The chemical problem at this site on a cupin from an unclassified Flavobacterium is to pair with the exposed backbone of a β-strand while covering a surface where hydrophobic and charged side chains lie close together. The starting design is a 94-residue minibinder.

Target sequence: MQTVVHTAKLLRNEKEVPKSIAHIIIEIVEYVPHSIARKTIIENENNSLTAVSFDEGEIFCEKTTEYDTYIQVIDGNADLTMGKKDIKLKLGESIIIPENTLFCFIANEPFKVTITIIKNSI

Starting binder sequence: GLAEEIIDVLIRNFEKQLKKKGLENSSEKAIEKIKKQIAKVALKQIEEQAKEQAKEGVDPDKMVFVFNSKELTVLAYDRDKGVDEDIIETLVNN

Modelled complex:
């Protein structure tokens, strides 16, 4: 058998997970070779909750919006930078990344996180 | 700016990996050459990717940068977009 590897770096699945059904959080998104994969859990006008997996060697950098970003590690260990700070987050640990902050995830080993953004609502 | 901040992250990660592999005592000249190459390649690719995405109308504040640490390959995406997962499975079922 011949395996064809498509080198997609950032994968996105926008279909929300089904409501009223229990989910095993680490199974919501799978590891994809050479990729960062995102699965929407809840998405609406004011909020975003995604599950994200990182294959080993992947680095993701983003500047947060005007809203804080909440990160929770659900599998593996994540290396995170926020500005000049280097932080290692273990399974079950979480952190709030302030608004307007450059952060980078570095997958020195595979890991999964959830990423939550709650925008101002009146 | 943003490119310089990202390059700093890449350089710090390179230094951490050298220590983990016990290579931090290698030639200082060789290490500095590699750091300069990382910075040069990353800057070029970040600028090219950002320019290309800006031509497509992507808000600079919504750009996400994805790197491969071994190849120094950089791709920029709109935060709200990416490549659909279904494309990857095209040949697996043959």
């Amino acid at each position: 058998m011949q395996t064809v590897v498509h080198t997609a770096k950032l994968l996105r699945n926008e279909k929300e997970v089904p409501k009223s059904i229990a989910h095993i959080i680490i199974e919501i998104v799978e590891y994809v070779p050479h990729s960062i994969a995102r699965k929407t859990i809840i998405e609406n006008e004011n909020n975003s909750l995604t599950a994200v997996s990182f294959d080993e060697g992947e680095i993701f950098c983003e500047k947060t919006t005007e809203y804080d970003t909440y990160i929770q590690v659900i599998d593996g260990n994540a290396d995170l930078t926020m500005g000049k700070k280097d932080i290692k987050l273990k399974l079950g640990e979480s952190i709030i990344i302030p608004e307007n902050t450059l952060f980078c995830f570095i997958a020195n080993e595979p890991f999964k996180v959830t990423i939550t953004i709650i925008k101002n609502s009146i | 700016g943003l490119a310089e901040e990202i390059i700093d992250v890449l350089i710090r990660n390179f230094e951490k990996q050298l220590k983990k592999k016990g290579l931090e005592n290698s030639s200082e000249k060789a290490i500095e050459k590699i750091k300069k190459q990382i910075a040069k390649v990353a800057l070029k690719q970040i600028e090219e990717q950002a320019k290309e995405q800006a031509k497509e109308g992507v808000d600079p504040d919504k750009m996400v940068f994805v790197f491969n640490s071994k190849e120094l390959t950089v791709l920029a995406y709109d935060r709200d977009k990416g490549v659909d997962e279904d494309i990857i499975e095209t040949l697996v079922n043959n």

Every structure and outcome here is computed, and none comes from a measurement.

At the start, binder Phe65, Phe67 and Ser69 make backbone hydrogen bonds to target Cys61, Ile59 and Gly57, respectively. The binder's first helix covers target Leu102, Cys104 and Ile106, while its later helices lie near the target's N-terminal stretch. Each candidate carries mutations in the binder and is compared with the template, the best design up to that point.

The first candidate carries E32Q, and per the model, binding moves neither up nor down. Binder position 32, in the second helix, has no lasting contact with the target as either glutamate or glutamine, so removing the charge plausibly matters little. The starting design remains the template.

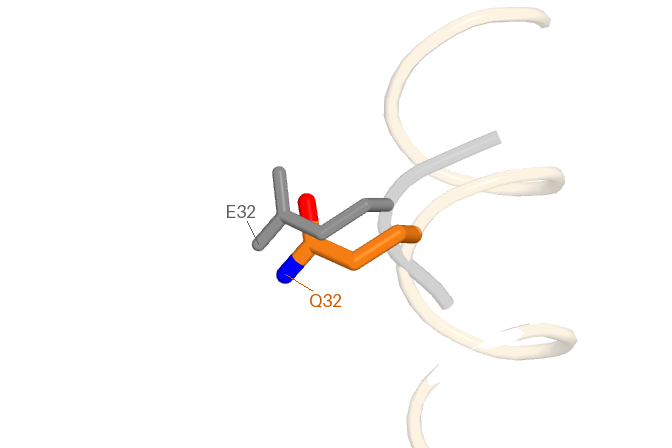
E32Q is shown with the old side chain in gray and the new in orange; target residues, blue in these close-ups, are too distant to appear. These views use one predicted model apiece and draw its polar contacts as dashes; the text counts only contacts that most of the models share.

Combining E32Q with V64I increases the predicted affinity. In the loop before the binder's strand, Val64 touches target Phe60 and Glu62; the larger Ile64 keeps both and reaches target Leu10. Binder Asp61 also gains a salt bridge to target Lys63. The extra hydrophobic contact may help, but V64I is not tested alone, so the gain belongs to the pair. Both mutations enter the template.

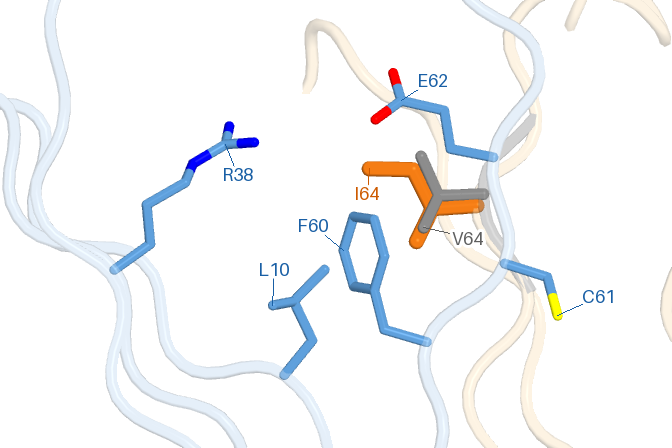
V64I is shown with target Leu10, Arg38, Phe60, Cys61 and Glu62.

In the computational screen, V66T is predicted to strengthen binding by a large margin. Val66, on the binder's strand, lies against target Lys9, Leu10 and Ile36, whereas Thr66 keeps only Ile36. The binder shifts, bringing its Glu71 against target Val5 and its Val74 against target Thr3 and Val5. The Asp61 salt bridge is lost, as is a hydrogen bond from binder Asn13 to target Asn108. Threonine keeps valine's strand-friendly branching but swaps a methyl for a hydroxyl, so the benefit may come from the new seating that a less greasy residue allows. V66T joins the template.

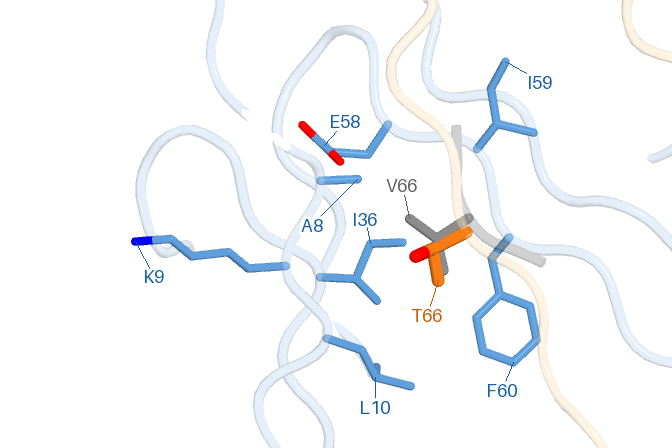
V66T is shown with target Ala8, Lys9, Leu10, Ile36, Glu58, Ile59 and Phe60.

With S69F and V92I, the binder is expected to be on par with the template. At the start of the binder's third helix, Phe69 keeps the backbone pairing with target Gly57 but loses serine's additional hydrogen bond to it. In the fourth helix, Val92 rests on target Thr3, while Ile92 only grazes target Met1. Neither mutation is kept.

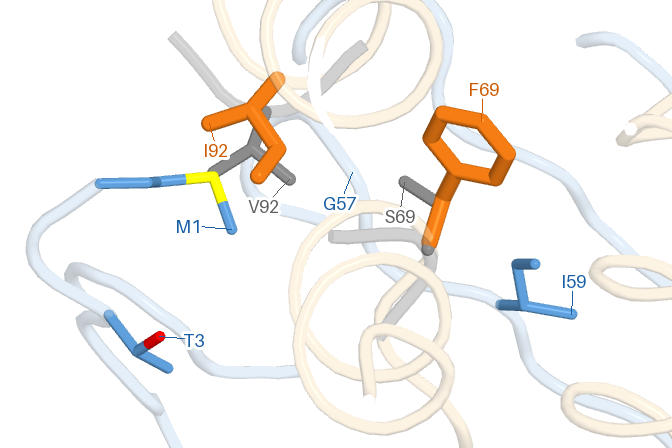
S69F and V92I are shown with target Met1, Thr3, Gly57 and Ile59.

After S69F alone, modelled binding holds level. The backbone bond to target Gly57 survives again, which suggests that the serine hydroxyl is dispensable and that the ring finds nothing useful to cover. Ser69 stays.

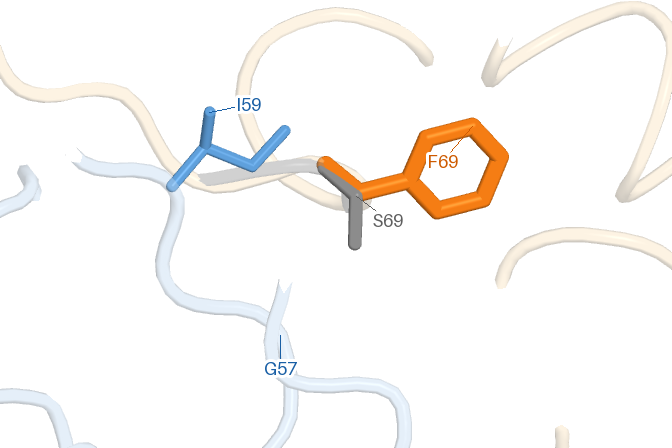
S69F is shown with target Gly57 and Ile59.

Together, L10M and N68L decrease the predicted affinity. Met10, in the binder's first helix, contacts target Ile59 just as leucine does. On the strand, Asn68 donates a hydrogen bond to target Glu58; Leu68 cannot, and instead presses against target His6, Thr7, Ala8 and Glu58. Binder Val74 also loses target Val5. Putting a hydrocarbon beside a carboxylate in place of its partner is a plausible cost, though the more flexible methionine may contribute. Both are dropped.

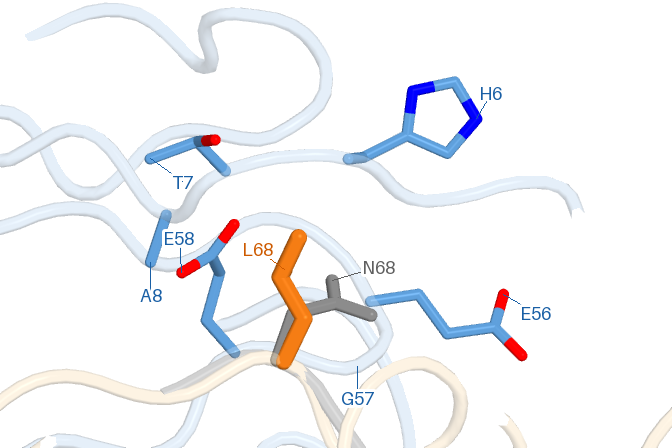
N68L is shown with target His6, Thr7, Ala8, Glu56, Gly57 and Glu58.

The screen predicts that T73L strengthens binding. Neither threonine nor leucine at this position in the binder's third helix holds a contact with the target, although binder Glu89 now meets target Met1. Leucine favors helices more than threonine does and may steady this region, but the contacts do not establish a cause. The template takes on T73L.

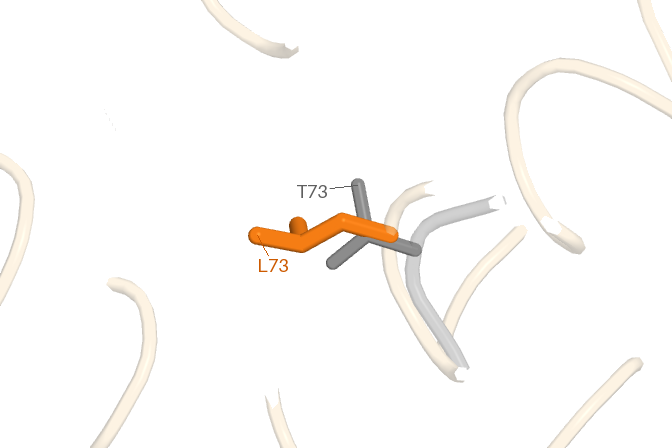
T73L is shown, with no target residue near enough to draw.

The K16R candidate likely binds about as well as the template, according to the model. In the binder's first helix, Lys16 lies against target Asp86 and forms a salt bridge with it. Arginine preserves the bridge, so either cation seems to serve, although binder Gln17 loses its hydrogen bond to target Asn108. Lys16 is retained.

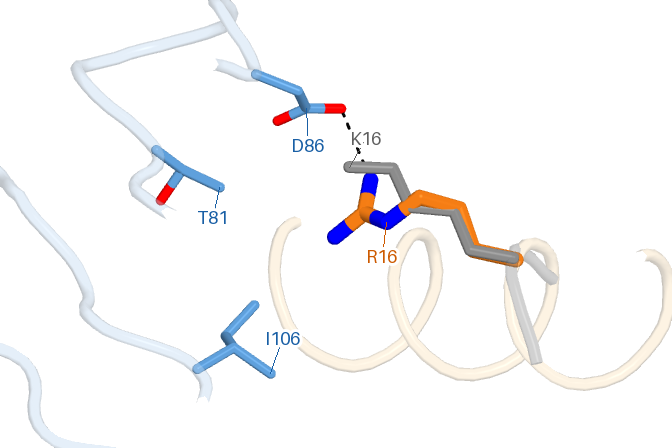
K16R is shown with target Thr81, Asp86 and Ile106.

When S69F is placed on the template that now includes Leu73, computed binding neither rises nor falls. Phenylalanine once more gives up the extra hydrogen bond to target Gly57 while keeping the backbone pairing, and it is set aside.

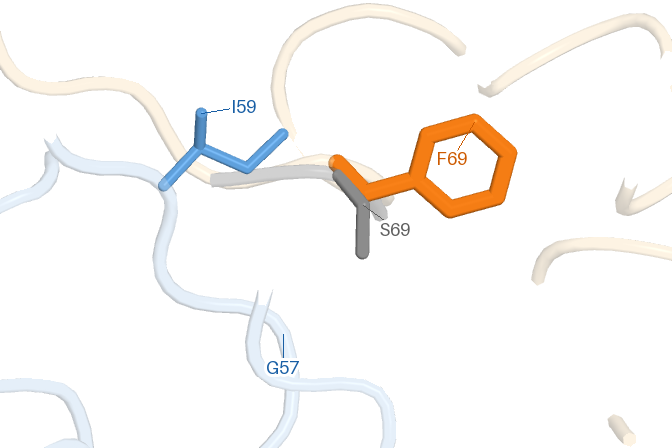
S69F is shown beside target Gly57 and Ile59.

The K62S mutation does not appreciably alter the predicted affinity. Lys62, in the binder's loop, leans on target Thr65, while the short serine only brushes target Glu62 and Thr65. The lysine's contact therefore appears to be worth little, and the template is unchanged.

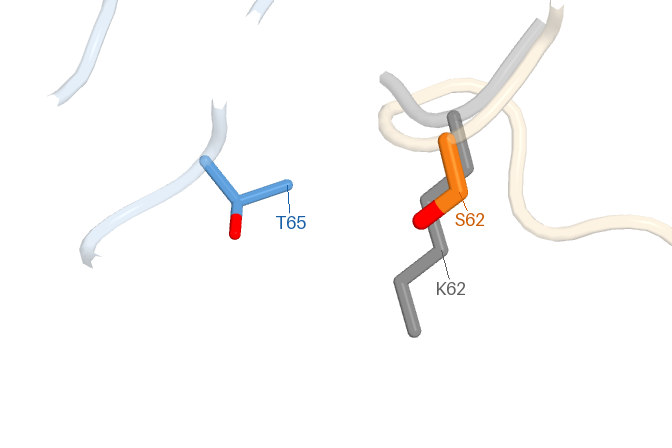
K62S is shown with target Thr65.

I64V with E85K is predicted to leave binding about the same. Binder Val64 gives up target Leu10 but keeps Phe60 and Glu62. In the fourth helix, Lys85 still touches target Met1 but lacks glutamate's hydrogen bond to its backbone, and the binder's Gln17 bond to target Asn108 is lost. Unless the mutations offset each other, isoleucine's extra reach is not essential in this template. Neither is adopted.

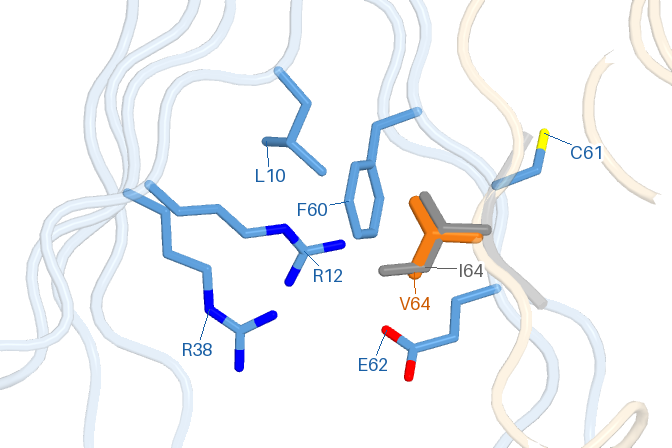
I64V is shown with target Leu10, Arg12, Arg38, Phe60, Cys61 and Glu62.

A candidate with K70L and N93G is modelled as comparable to the template. Binder position 70, in the third helix, only skims target Val5 with either side chain. Near the binder's C-terminus, Gly93 loses asparagine's hydrogen bond to target Thr3, but neighboring Asn94 picks one up, perhaps compensating. The Gln17 bond is again absent. The template stands.

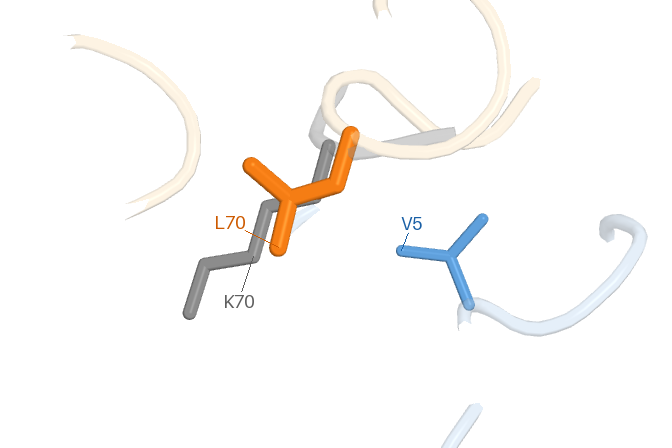
K70L is shown with target Val5.

Following D61N and K62E, the model moves binding in neither direction. In the binder's loop, Asp61 is only marginally in contact with target Lys63 and Thr65, whereas Asn61 settles against Thr65. Glu62 trades lysine's contact with Thr65 for a salt bridge to target Lys119. Ion pairs at an exposed edge often gain little over hydration, which may apply here. Neither mutation is carried forward.

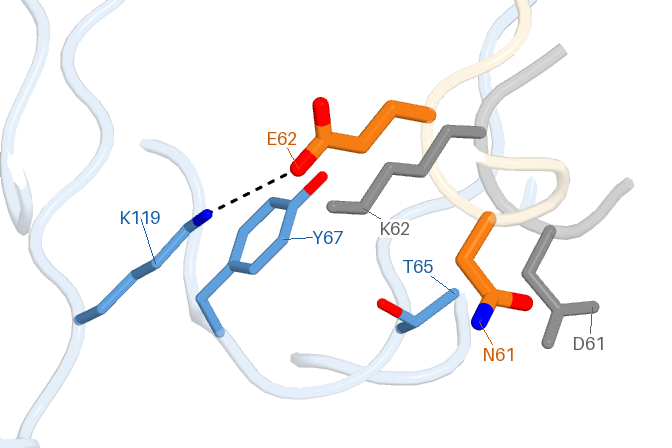
K62E and D61N are shown with target Thr65, Tyr67 and Lys119.

L2V leaves the expected affinity essentially as it is. At the start of the binder's first helix, Leu2 sits on target Leu102, which the shorter valine scarcely reaches. Binder Gln17 and Glu85 also loosen their hold on target Asn108 and Met1, respectively. Binder Glu5 and Ile6 cover Leu102 too, possibly cushioning the change. Leu2 remains.

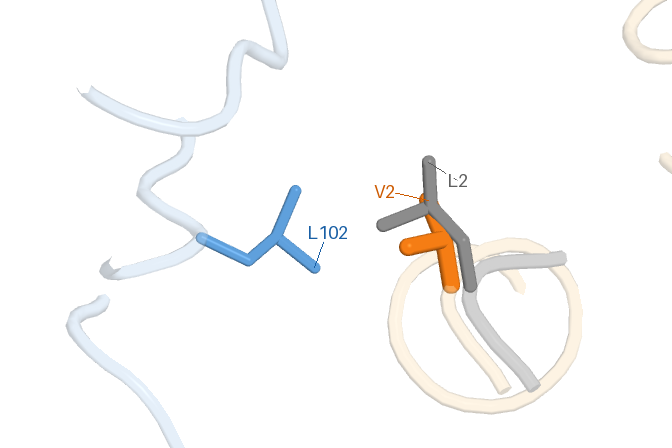
L2V is shown with target Leu102.

For F65Y with V92M, the screen predicts no real change in binding. Binder Tyr65 maintains phenylalanine's backbone bond to target Cys61, and binder Met92 rests on target Thr3 as valine does. With the same contacts on offer, the added hydroxyl and longer chain seem merely tolerated. Both are left out.

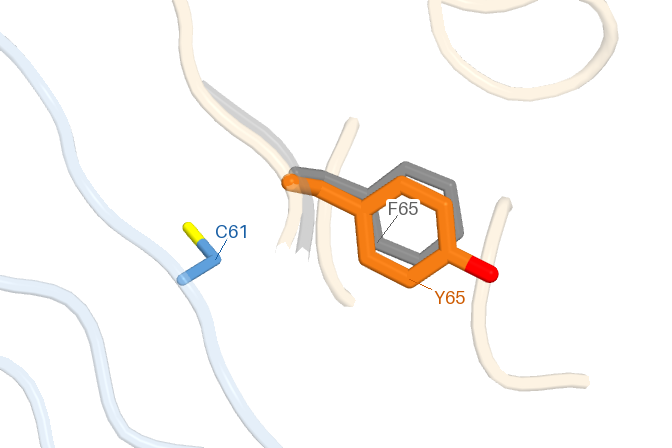
F65Y is shown with target Cys61.

With Q17E and N93Q, predicted binding roughly matches the template. Binder Glu17 loses glutamine's hydrogen bond to target Asn108, but binder Lys20 supplies one instead. Binder Gln93 no longer bonds to target Thr3. These peripheral bonds appear replaceable or minor, and neither mutation is kept.

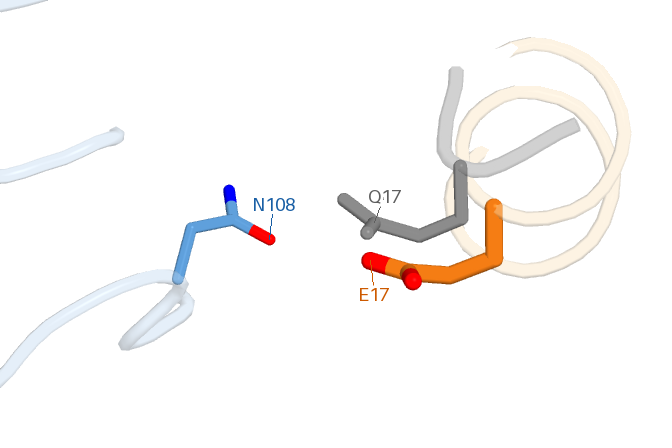
Q17E is shown with target Asn108.

The best design overall carries E32Q, V64I, V66T and T73L. It is predicted to bind far better than the starting design, with a confidently modelled interface.

Final binder sequence: GLAEEIIDVLIRNFEKQLKKKGLENSSEKAIQKIKKQIAKVALKQIEEQAKEQAKEGVDPDKMIFTFNSKELLVLAYDRDKGVDEDIIETLVNN

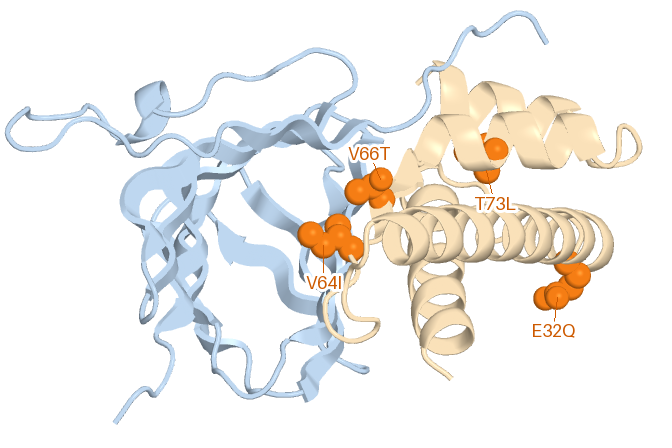
The final complex is shown with the target in pale blue, the binder in pale orange and the side chains that differ from the start as orange spheres.

The predictions favor a binder whose positions 65, 67 and 69 pair through their backbones with target Cys61, Ile59 and Gly57. Along that strand they prefer threonine to valine at binder position 66, against target Ile36, and support keeping a hydrogen-bond donor such as Asn68 facing target Glu58. A branched hydrophobe at binder position 64 suits target Phe60.

In the binder's first helix, the favored design places hydrophobic Ile6, Val9 and Leu10 over target Leu102, Cys104 and Ile59, although these positions are little explored, and offers positive charge at 12 and 16 to target Asp86. The later helices cover target Met1, Thr3 and Val5, with leucine preferred to threonine at binder position 73 despite having no direct contact. Changes to peripheral polar contacts and added bulk at binder positions 69 and 92 bring no predicted gain. The combination to avoid is L10M with N68L, where the likelier fault is leaving target Glu58 beside a hydrophobe instead of a polar partner.